# Reading an antibody interface on a mycobacterial Ser/Thr kinase

The target is a serine/threonine protein kinase from an unclassified Mycobacterium, or possibly one domain of it: MVPTFPALADPAATLRDLLPAGYSSDTCQAIDRGAALAAMSCGPNSLAGGPTSAVYQIFADHAALQKAFSAVVNGVDWTATTCPGAKSPDPIPLRISDGTTYGSVACGRARTFQTDRDGAVVWTRDTDNFLGVAWAVYQGQSYPANLYAWLRAQVT

The starting binder is an antibody Fv: VH: QVQLVQSGAEVKKPGSSVKVSCKTSGGPFSSDAINWVRQAPGQGPEWMGRVILSSGTTNYAQKFQGRITITADKSTSTAYMELSSLTSEDTAIYYCARLQYYGLALFLGYWGQGTLVTVSS VL: QSVLTQPPSASGTPGQRVTISCSGSSSDIEKYNINWYQHLPGTAPKLLMSSVMGRRSGVPARFSGSKSGTSASLAISGLRSEDEADYYCASLDYDTDDFVFGGGTKLTVL

Modelled complex:
Amino acid sequence: MVPTFPALADPAATLRDLLPAGYSSDTCQAIDRGAALAAMSCGPNSLAGGPTSAVYQIFADHAALQKAFSAVVNGVDWTATTCPGAKSPDPIPLRISDGTTYGSVACGRARTFQTDRDGAVVWTRDTDNFLGVAWAVYQGQSYPANLYAWLRAQVT
Amino acid sequence: QVQLVQSGAEVKKPGSSVKVSCKTSGGPFSSDAINWVRQAPGQGPEWMGRVILSSGTTNYAQKFQGRITITADKSTSTAYMELSSLTSEDTAIYYCARLQYYGLALFLGYWGQGTLVTVSS
Amino acid sequence: QSVLTQPPSASGTPGQRVTISCSGSSSDIEKYNINWYQHLPGTAPKLLMSSVMGRRSGVPARFSGSKSGTSASLAISGLRSEDEADYYCASLDYDTDDFVFGGGTKLTVL
């Protein structure tokens, strides 16, 4: 008989399992969670087009998730841009390959102390009450296509 | 664990310069910067400037422009703050600090132990 | 351009609630992530909370913060003698990218 362990009640472990591919064990660390159930800060992602910095969070319910998403896109640290293929800088549905809505996504620029070409994406995984906020310091790449393509690769 | 360790206390003469070091370790983030803040006796903290460790890019508070130089050595993860043309009003504890993020919000969450600089004749 | 103004002192007796204000322009305070620091002599400033994050891990629940209009407030309920310290508000100035600190409030526990 193999006992069932209660690890699924651990929000920090749940968040670690939801992180995008491309992180090693020493690239991400837990941070103060505030209103979230768990929060992690990550340095550079190893995959092509991946972010140089990110904050990942999970929330208790959809309302808390939507409040957090809105706080990013309406905040002073965010300047909206149009995602590749979109008609406006407004947030758009983030869909998986079968057309099912995975969550919402917005593209933009994060304020940074380096350059005005730092690209950013913010997205949700609605079923997991997960928020991702990721940005890249300009390194001669086209913004925002590379970072958005990295994000799209995770949801297909 | 993010840590910041600063060089020891210094006593300086008016008109000279001081250079304080700040060695950091742990959880580096790509947008991270070493910020410098001082606090003179009886006064609130005063932000002086920053350097981005990865690029060496700097920003200085207008008050210190022309007297301050902040540099970084990536190979040792150390930042340096040099303040020239010292007067007794520069007597203060000098702190280095690193950023903490929440979402996109950032603030000074990690601090060194401080370095007392005394300027006296 | 950004200026954060605090009363120079505050006081209370053990068990009471005390508030410390931090004032700026309405557009500055309402938009900004306001941070609160506790500063004890001989130690580095300790971040207590930010308006975006809330309380930092390990900070007692009797510390709370709020914002309204041109003002932010730090409240300490159940005041204890160990709360005697200097308290500073701070924010990033979004025009200059400078960090700006208030002048500080010396809290005395009577």

In the starting site, heavy-chain Leu104 sits among target Val72, Asp77, Trp78, Ala110, Val133 and Trp135. Both antibody chains surround target Phe113, while light-chain Arg56 and Asp97 form salt bridges with target Asp32 and Arg111, respectively. Numbering is sequential along each chain.

All structures and binding effects here are computed rather than measured. Each candidate is built from and compared with the current lead, initially the starting Fv.

## Around target Phe113, Ala35 and Trp78

What does heavy-chain Leu99Tyr do in CDR-H3?

Prediction: The edit is computed to be neutral, so the current lead stays. Tyrosine rests against target Phe113 as leucine does, while light-chain Leu92 loses its contact with that ring. The larger side chain finds no new partner.

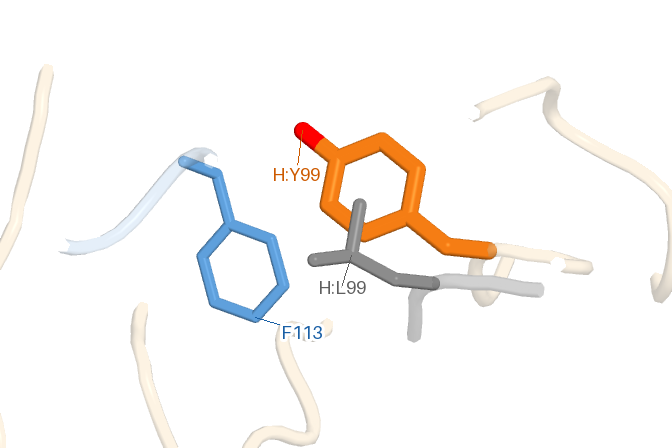
Heavy-chain Leu99Tyr beside target Phe113, with the old side chain gray, the new one orange and target residues blue. The close-ups each come from a single predicted structure, whose polar contacts are dashed; the discussion ignores those that don't recur across predictions.

How does light-chain Met53Ser fare in CDR-L2?

Prediction: It is predicted to improve binding and becomes the current lead. Methionine only grazes target Asp32, Gly34 and Ala35, whereas serine's backbone hydrogen-bonds to that of Ala35. Light-chain Ser57 also gains a hydrogen bond to target Asp32. A shorter side chain may let the loops settle together.

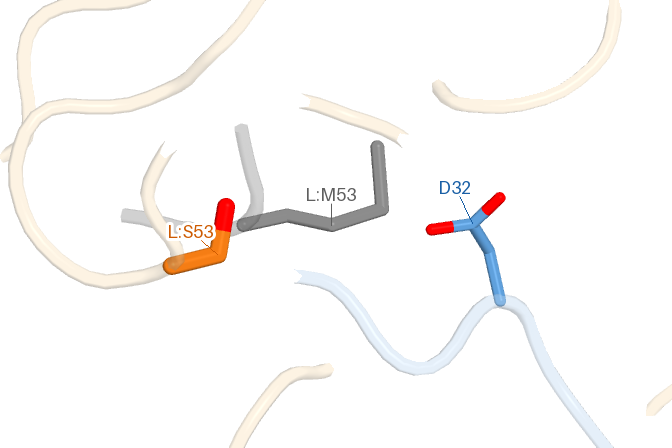
Light-chain Met53Ser with target Asp32.

What follows from heavy-chain Leu104Phe in CDR-H3?

Prediction: There is a large predicted loss, and leucine stays. Phenylalanine keeps all of leucine's partners and adds target Ala120, but heavy-chain Tyr102 loses a hydrogen bond to the backbone of target Ala36. The rigid ring may fit this mostly nonpolar pocket only by shifting the surrounding loop.

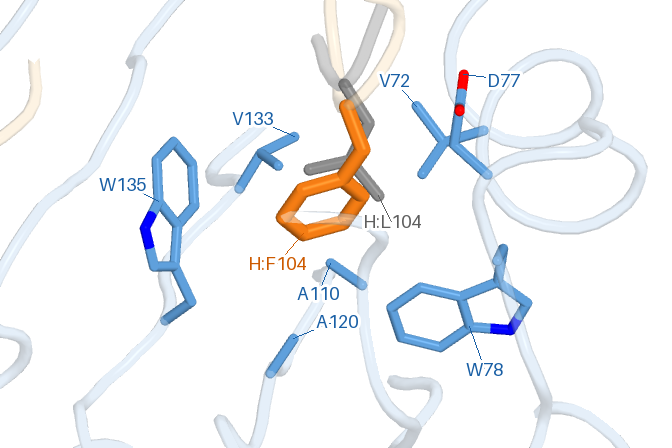
Heavy-chain Leu104Phe among target Val72, Trp78, Ala120 and Trp135.

How does heavy-chain Arg50Tyr affect binding through CDR-H2?

Prediction: It is predicted to be neutral and is not kept. Arginine lies against target Phe113, while tyrosine meets Gln114, which heavy-chain Ala33 and Asn35 now also engage. The backbone of heavy-chain Gly27 bonds to target Gln29, but heavy-chain Leu99 leaves target Phe113. These changes may roughly cancel.

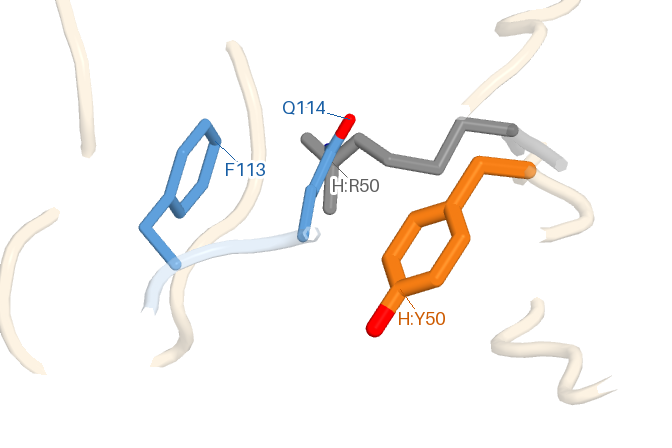
Heavy-chain Arg50Tyr with target Phe113 and Gln114.

What happens with heavy-chain Leu104Phe / light-chain Ser53Ile?

Prediction: This candidate is predicted to bind far more weakly and is dropped. Phenylalanine again reaches target Ala120, this time losing Asp77, and heavy-chain Tyr102 again loses its bond to target Ala36. Isoleucine preserves the backbone bond to target Ala35, although light-chain Ser57 loses its backbone bond to target Asp32. Phenylalanine's result alone makes it the likely cause, and isoleucine's share is unknown.

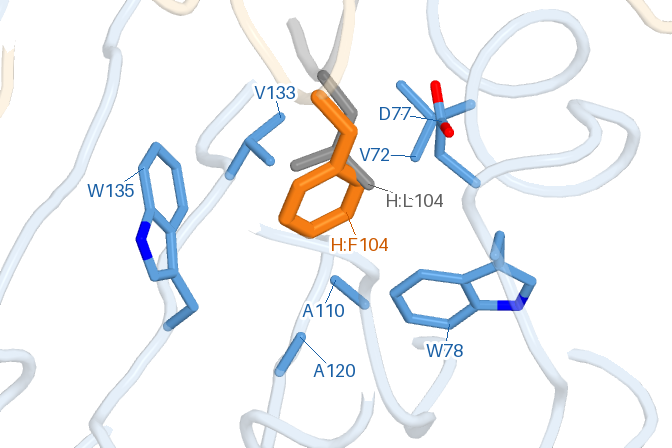
Heavy-chain Leu104Phe with target Asp77, Trp78, Ala120 and Trp135.

## Around target Val76, Arg111 and Gln29

What is the effect of light-chain Lys31Tyr/Arg55Phe, in CDR-L1 and CDR-L2?

Prediction: The pair is computed to be strongly unfavorable, leaving the current lead unchanged. Lysine packs against target Val76, which tyrosine scarcely reaches. Phenylalanine, like arginine, only skims target Gly34 and Ala35, and light-chain Ser57 loses its backbone bond to target Asp32. Both edits trade a positive charge for a ring that finds little to cover, and their effects cannot be separated.

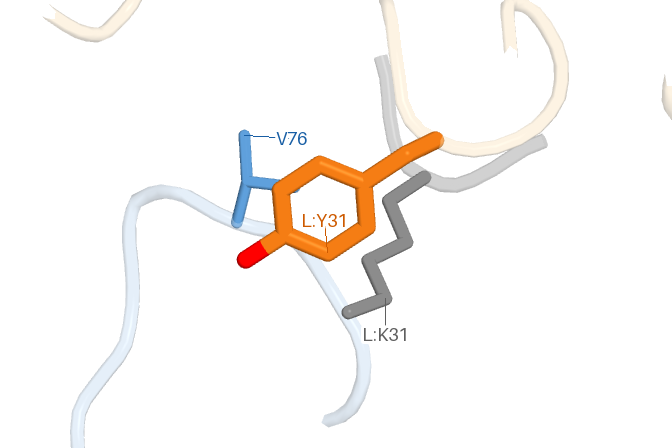
Light-chain Lys31Tyr near target Val76.

How does heavy-chain Pro28Ile / light-chain Tyr94Arg compare?

Prediction: It gives a predicted gain, and both edits enter the current lead. In CDR-L3, arginine gives up tyrosine's contact with target Val76 but forms a salt bridge with Asp77. It keeps the packing and backbone bond with target Arg111 and adds a bond to that residue's backbone, despite their like charges.

In CDR-H1, proline brushes target Gln29 and Ser41, and isoleucine has no stable partner. Nearby, however, heavy-chain Gly27 bonds to target Gln29, and heavy-chain Phe29 meets target Ser41 and Cys42. Either loop could supply the gain.

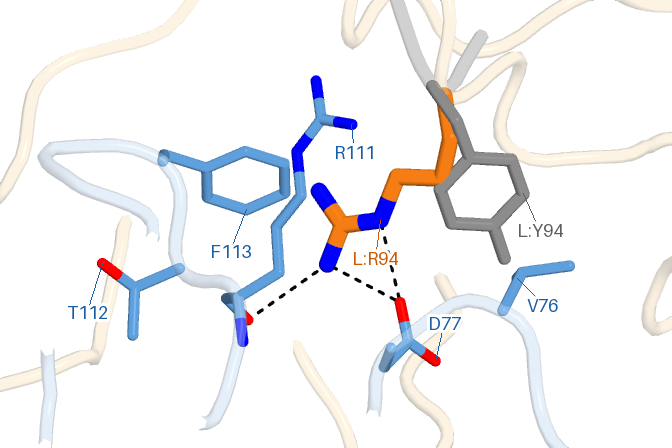
Light-chain Tyr94Arg with target Val76, Asp77 and Arg111.

What results from heavy-chain Ile52Thr / light-chain Arg94His?

Prediction: Computed binding is about the same, so neither edit is kept. In CDR-H2, threonine loses isoleucine's contacts with target Phe113 and Gln114. Histidine replaces the salt bridge to target Asp77 with a hydrogen bond and touches Val76. Being mostly uncharged, it may also ease repulsion from target Arg111, offsetting the losses.

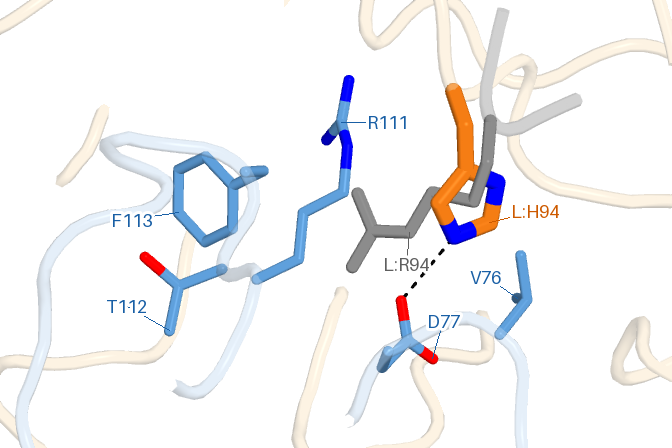
Light-chain Arg94His with target Val76, Asp77 and Arg111.

What does heavy-chain Gly27Asp / light-chain Phe99Arg do?

Prediction: It is predicted to impair binding greatly and is discarded. In CDR-H1, aspartate loses glycine's backbone bond to target Gln29, perhaps because it restricts the loop's shape. In CDR-L3, phenylalanine's faint contact with target Phe113 disappears, and light-chain Leu92 and Asp97 also leave that ring. Arginine might disturb the antibody's own packing, but neither edit is tested alone.

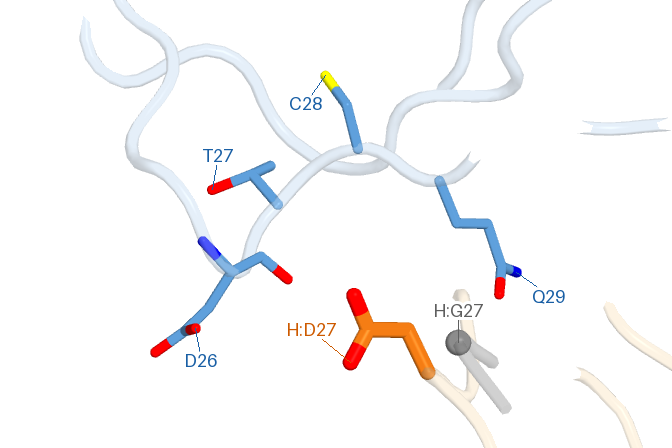
Heavy-chain Gly27Asp beside target Asp26, Thr27, Cys28 and Gln29.

## The target's strands and neighboring loops

How does heavy-chain Tyr101Phe fare in CDR-H3?

Prediction: The change is predicted to be neutral, and tyrosine remains. Both rings lie against target Trp135, with phenylalanine also touching Val55. The hydroxyl appears to matter little on this nonpolar surface.

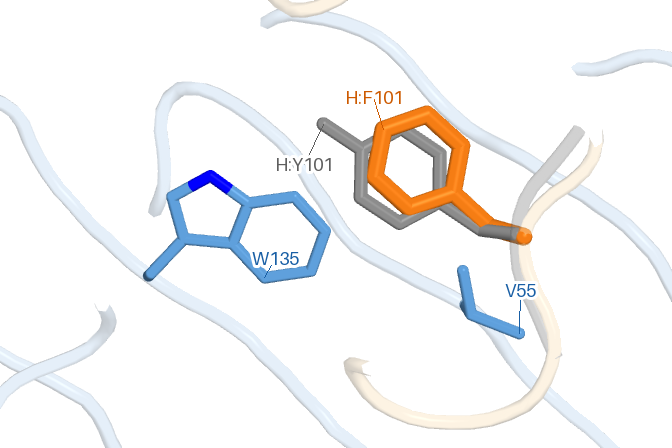
Heavy-chain Tyr101Phe with target Val55 and Trp135.

What follows from heavy-chain Phe29Leu in CDR-H1?

Prediction: This candidate is predicted to bind more tightly and becomes the current lead. Phenylalanine covers target Gln29, Ser41, Cys42 and Gly43, whereas leucine makes no persistent contact here. Elsewhere, light-chain Arg94 gains packing with target Val76. The contacts do not readily explain the improvement.

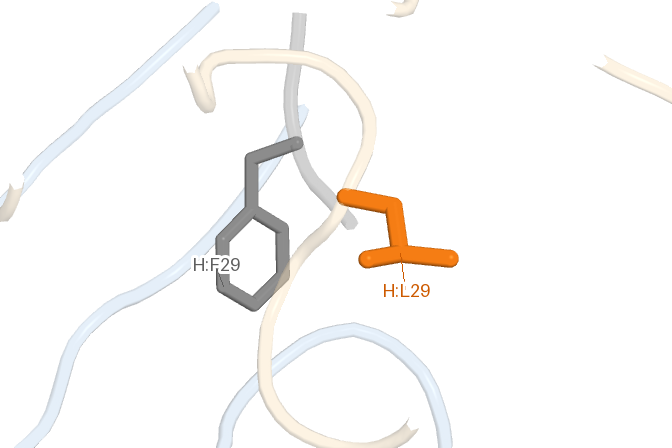
Heavy-chain Phe29Leu, with the old binder overlaid on the new pose and no target residue near enough to draw.

What is the effect of light-chain Asp97Tyr in CDR-L3?

Prediction: It is predicted to be deleterious, so aspartate stays. Tyrosine touches target Arg111 and Phe113 but cannot reproduce aspartate's salt bridge to Arg111. Heavy-chain Tyr102 also loses its hydrogen bonds to target Arg33 and Gln57. Charge pairing seems more useful here than added bulk.

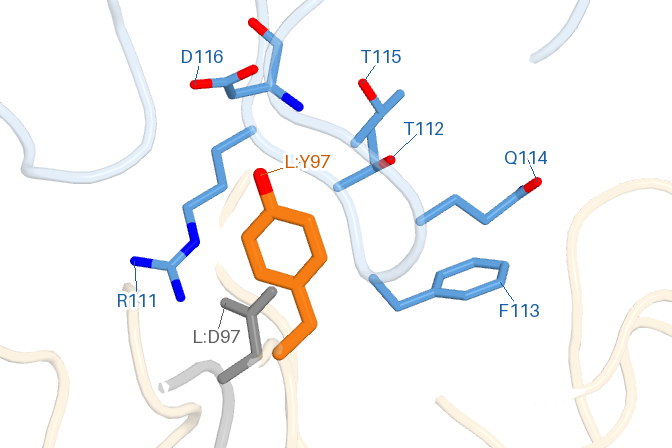
Light-chain Asp97Tyr beside the target loop from Arg111 to Asp116.

How does heavy-chain Ile52Ala / light-chain Arg55Pro compare?

Prediction: The pair is computed to be favorable and joins the current lead. Alanine gives up isoleucine's packing with target Phe113 and only grazes Gln114. Heavy-chain Ala33 and Tyr101 now meet target Phe113, while light-chain Leu92 and Asp97 leave it. Proline, like arginine, makes only glancing contact near target Gly34. Alanine may make room for repacking and proline may stiffen CDR-L2, but neither can be credited alone.

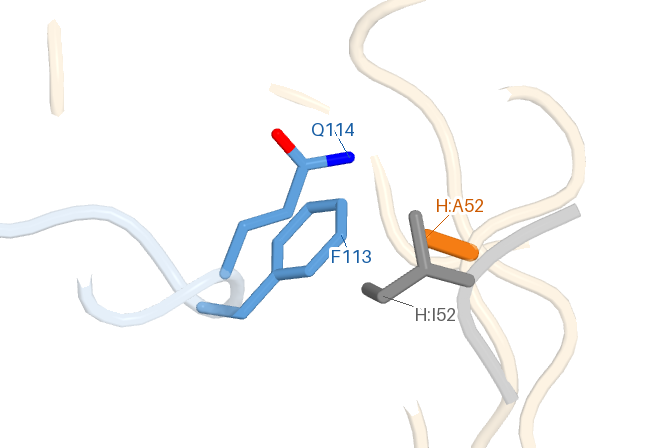
Heavy-chain Ile52Ala with target Phe113 and Gln114.

What happens with heavy-chain Ser31Gln/Tyr102Phe?

Prediction: The result is a predicted loss, and neither edit is retained. In CDR-H1, glutamine turns serine's marginal contacts into a hydrogen bond to target Ser41 and packing with Ser53. In CDR-H3, phenylalanine lies against target Gly34 and Phe59, abandoning tyrosine's hydrogen bonds to target Gln57 and the Arg33 backbone. The missing hydroxyl is a plausible cause, though glutamine may contribute.

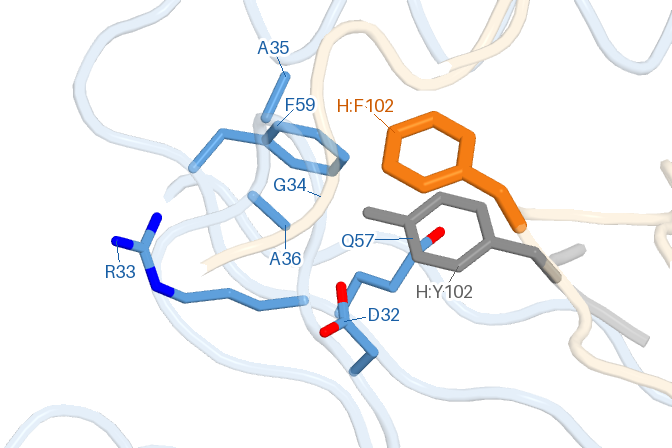
Heavy-chain Tyr102Phe with target Arg33, Gly34, Gln57 and Phe59.

What does heavy-chain Tyr101Gln do?

Prediction: It is predicted to impair binding, and the current lead stands. Glutamine keeps target Trp135 and adds Val55 but loses Phe113, while heavy-chain Tyr102 loses its hold on target Arg33. Since phenylalanine is tolerated in an earlier candidate, an aromatic ring may be what supports this part of CDR-H3.

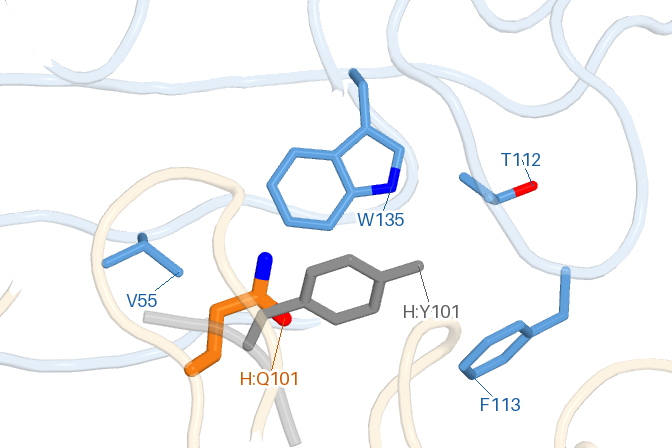
Heavy-chain Tyr101Gln with target Val55, Thr112, Phe113 and Trp135.

## The whole interface

The best design carries heavy-chain Pro28Ile/Phe29Leu/Ile52Ala and light-chain Met53Ser/Arg55Pro/Tyr94Arg. It shows a large predicted gain over the start, with a confidently modelled interface.

Its sequence is: VH: QVQLVQSGAEVKKPGSSVKVSCKTSGGILSSDAINWVRQAPGQGPEWMGRVALSSGTTNYAQKFQGRITITADKSTSTAYMELSSLTSEDTAIYYCARLQYYGLALFLGYWGQGTLVTVSS VL: QSVLTQPPSASGTPGQRVTISCSGSSSDIEKYNINWYQHLPGTAPKLLMSSVSGPRSGVPARFSGSKSGTSASLAISGLRSEDEADYYCASLDRDTDDFVFGGGTKLTVL

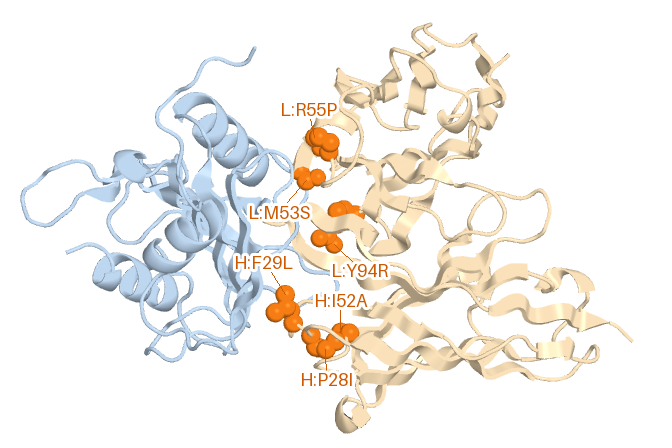
The whole final complex, with the target pale blue, the binder pale orange and side chains that differ from the start as orange spheres.

In the heavy chain, the predictions favor leucine at 104 for the pocket around target Trp78, an aromatic ring at 101 against target Trp135, and tyrosine at 102 to hydrogen-bond with target Arg33 and Gln57. Heavy-chain Ala33, Arg50, Leu99, Tyr101 and Leu106 enclose target Phe113, and heavy-chain position 52 can be small.

In the light chain, they favor complementary charges: Arg56 facing target Asp32, Asp97 facing target Arg111, and Arg94 facing target Asp77, although histidine may also serve at 94. They also favor a short side chain such as serine at 53, whose backbone meets target Ala35, and keeping light-chain Lys31 against target Val76.

The predictions argue against enlarging heavy-chain Leu104 to phenylalanine, removing the ring at heavy-chain 101, or trading light-chain Asp97's charge for bulk. Less certainly, because the evidence comes from paired edits, they discourage removing heavy-chain Tyr102's hydroxyl, placing rings at light-chain 31 and 55, or adding charges at heavy-chain 27 and light-chain 99.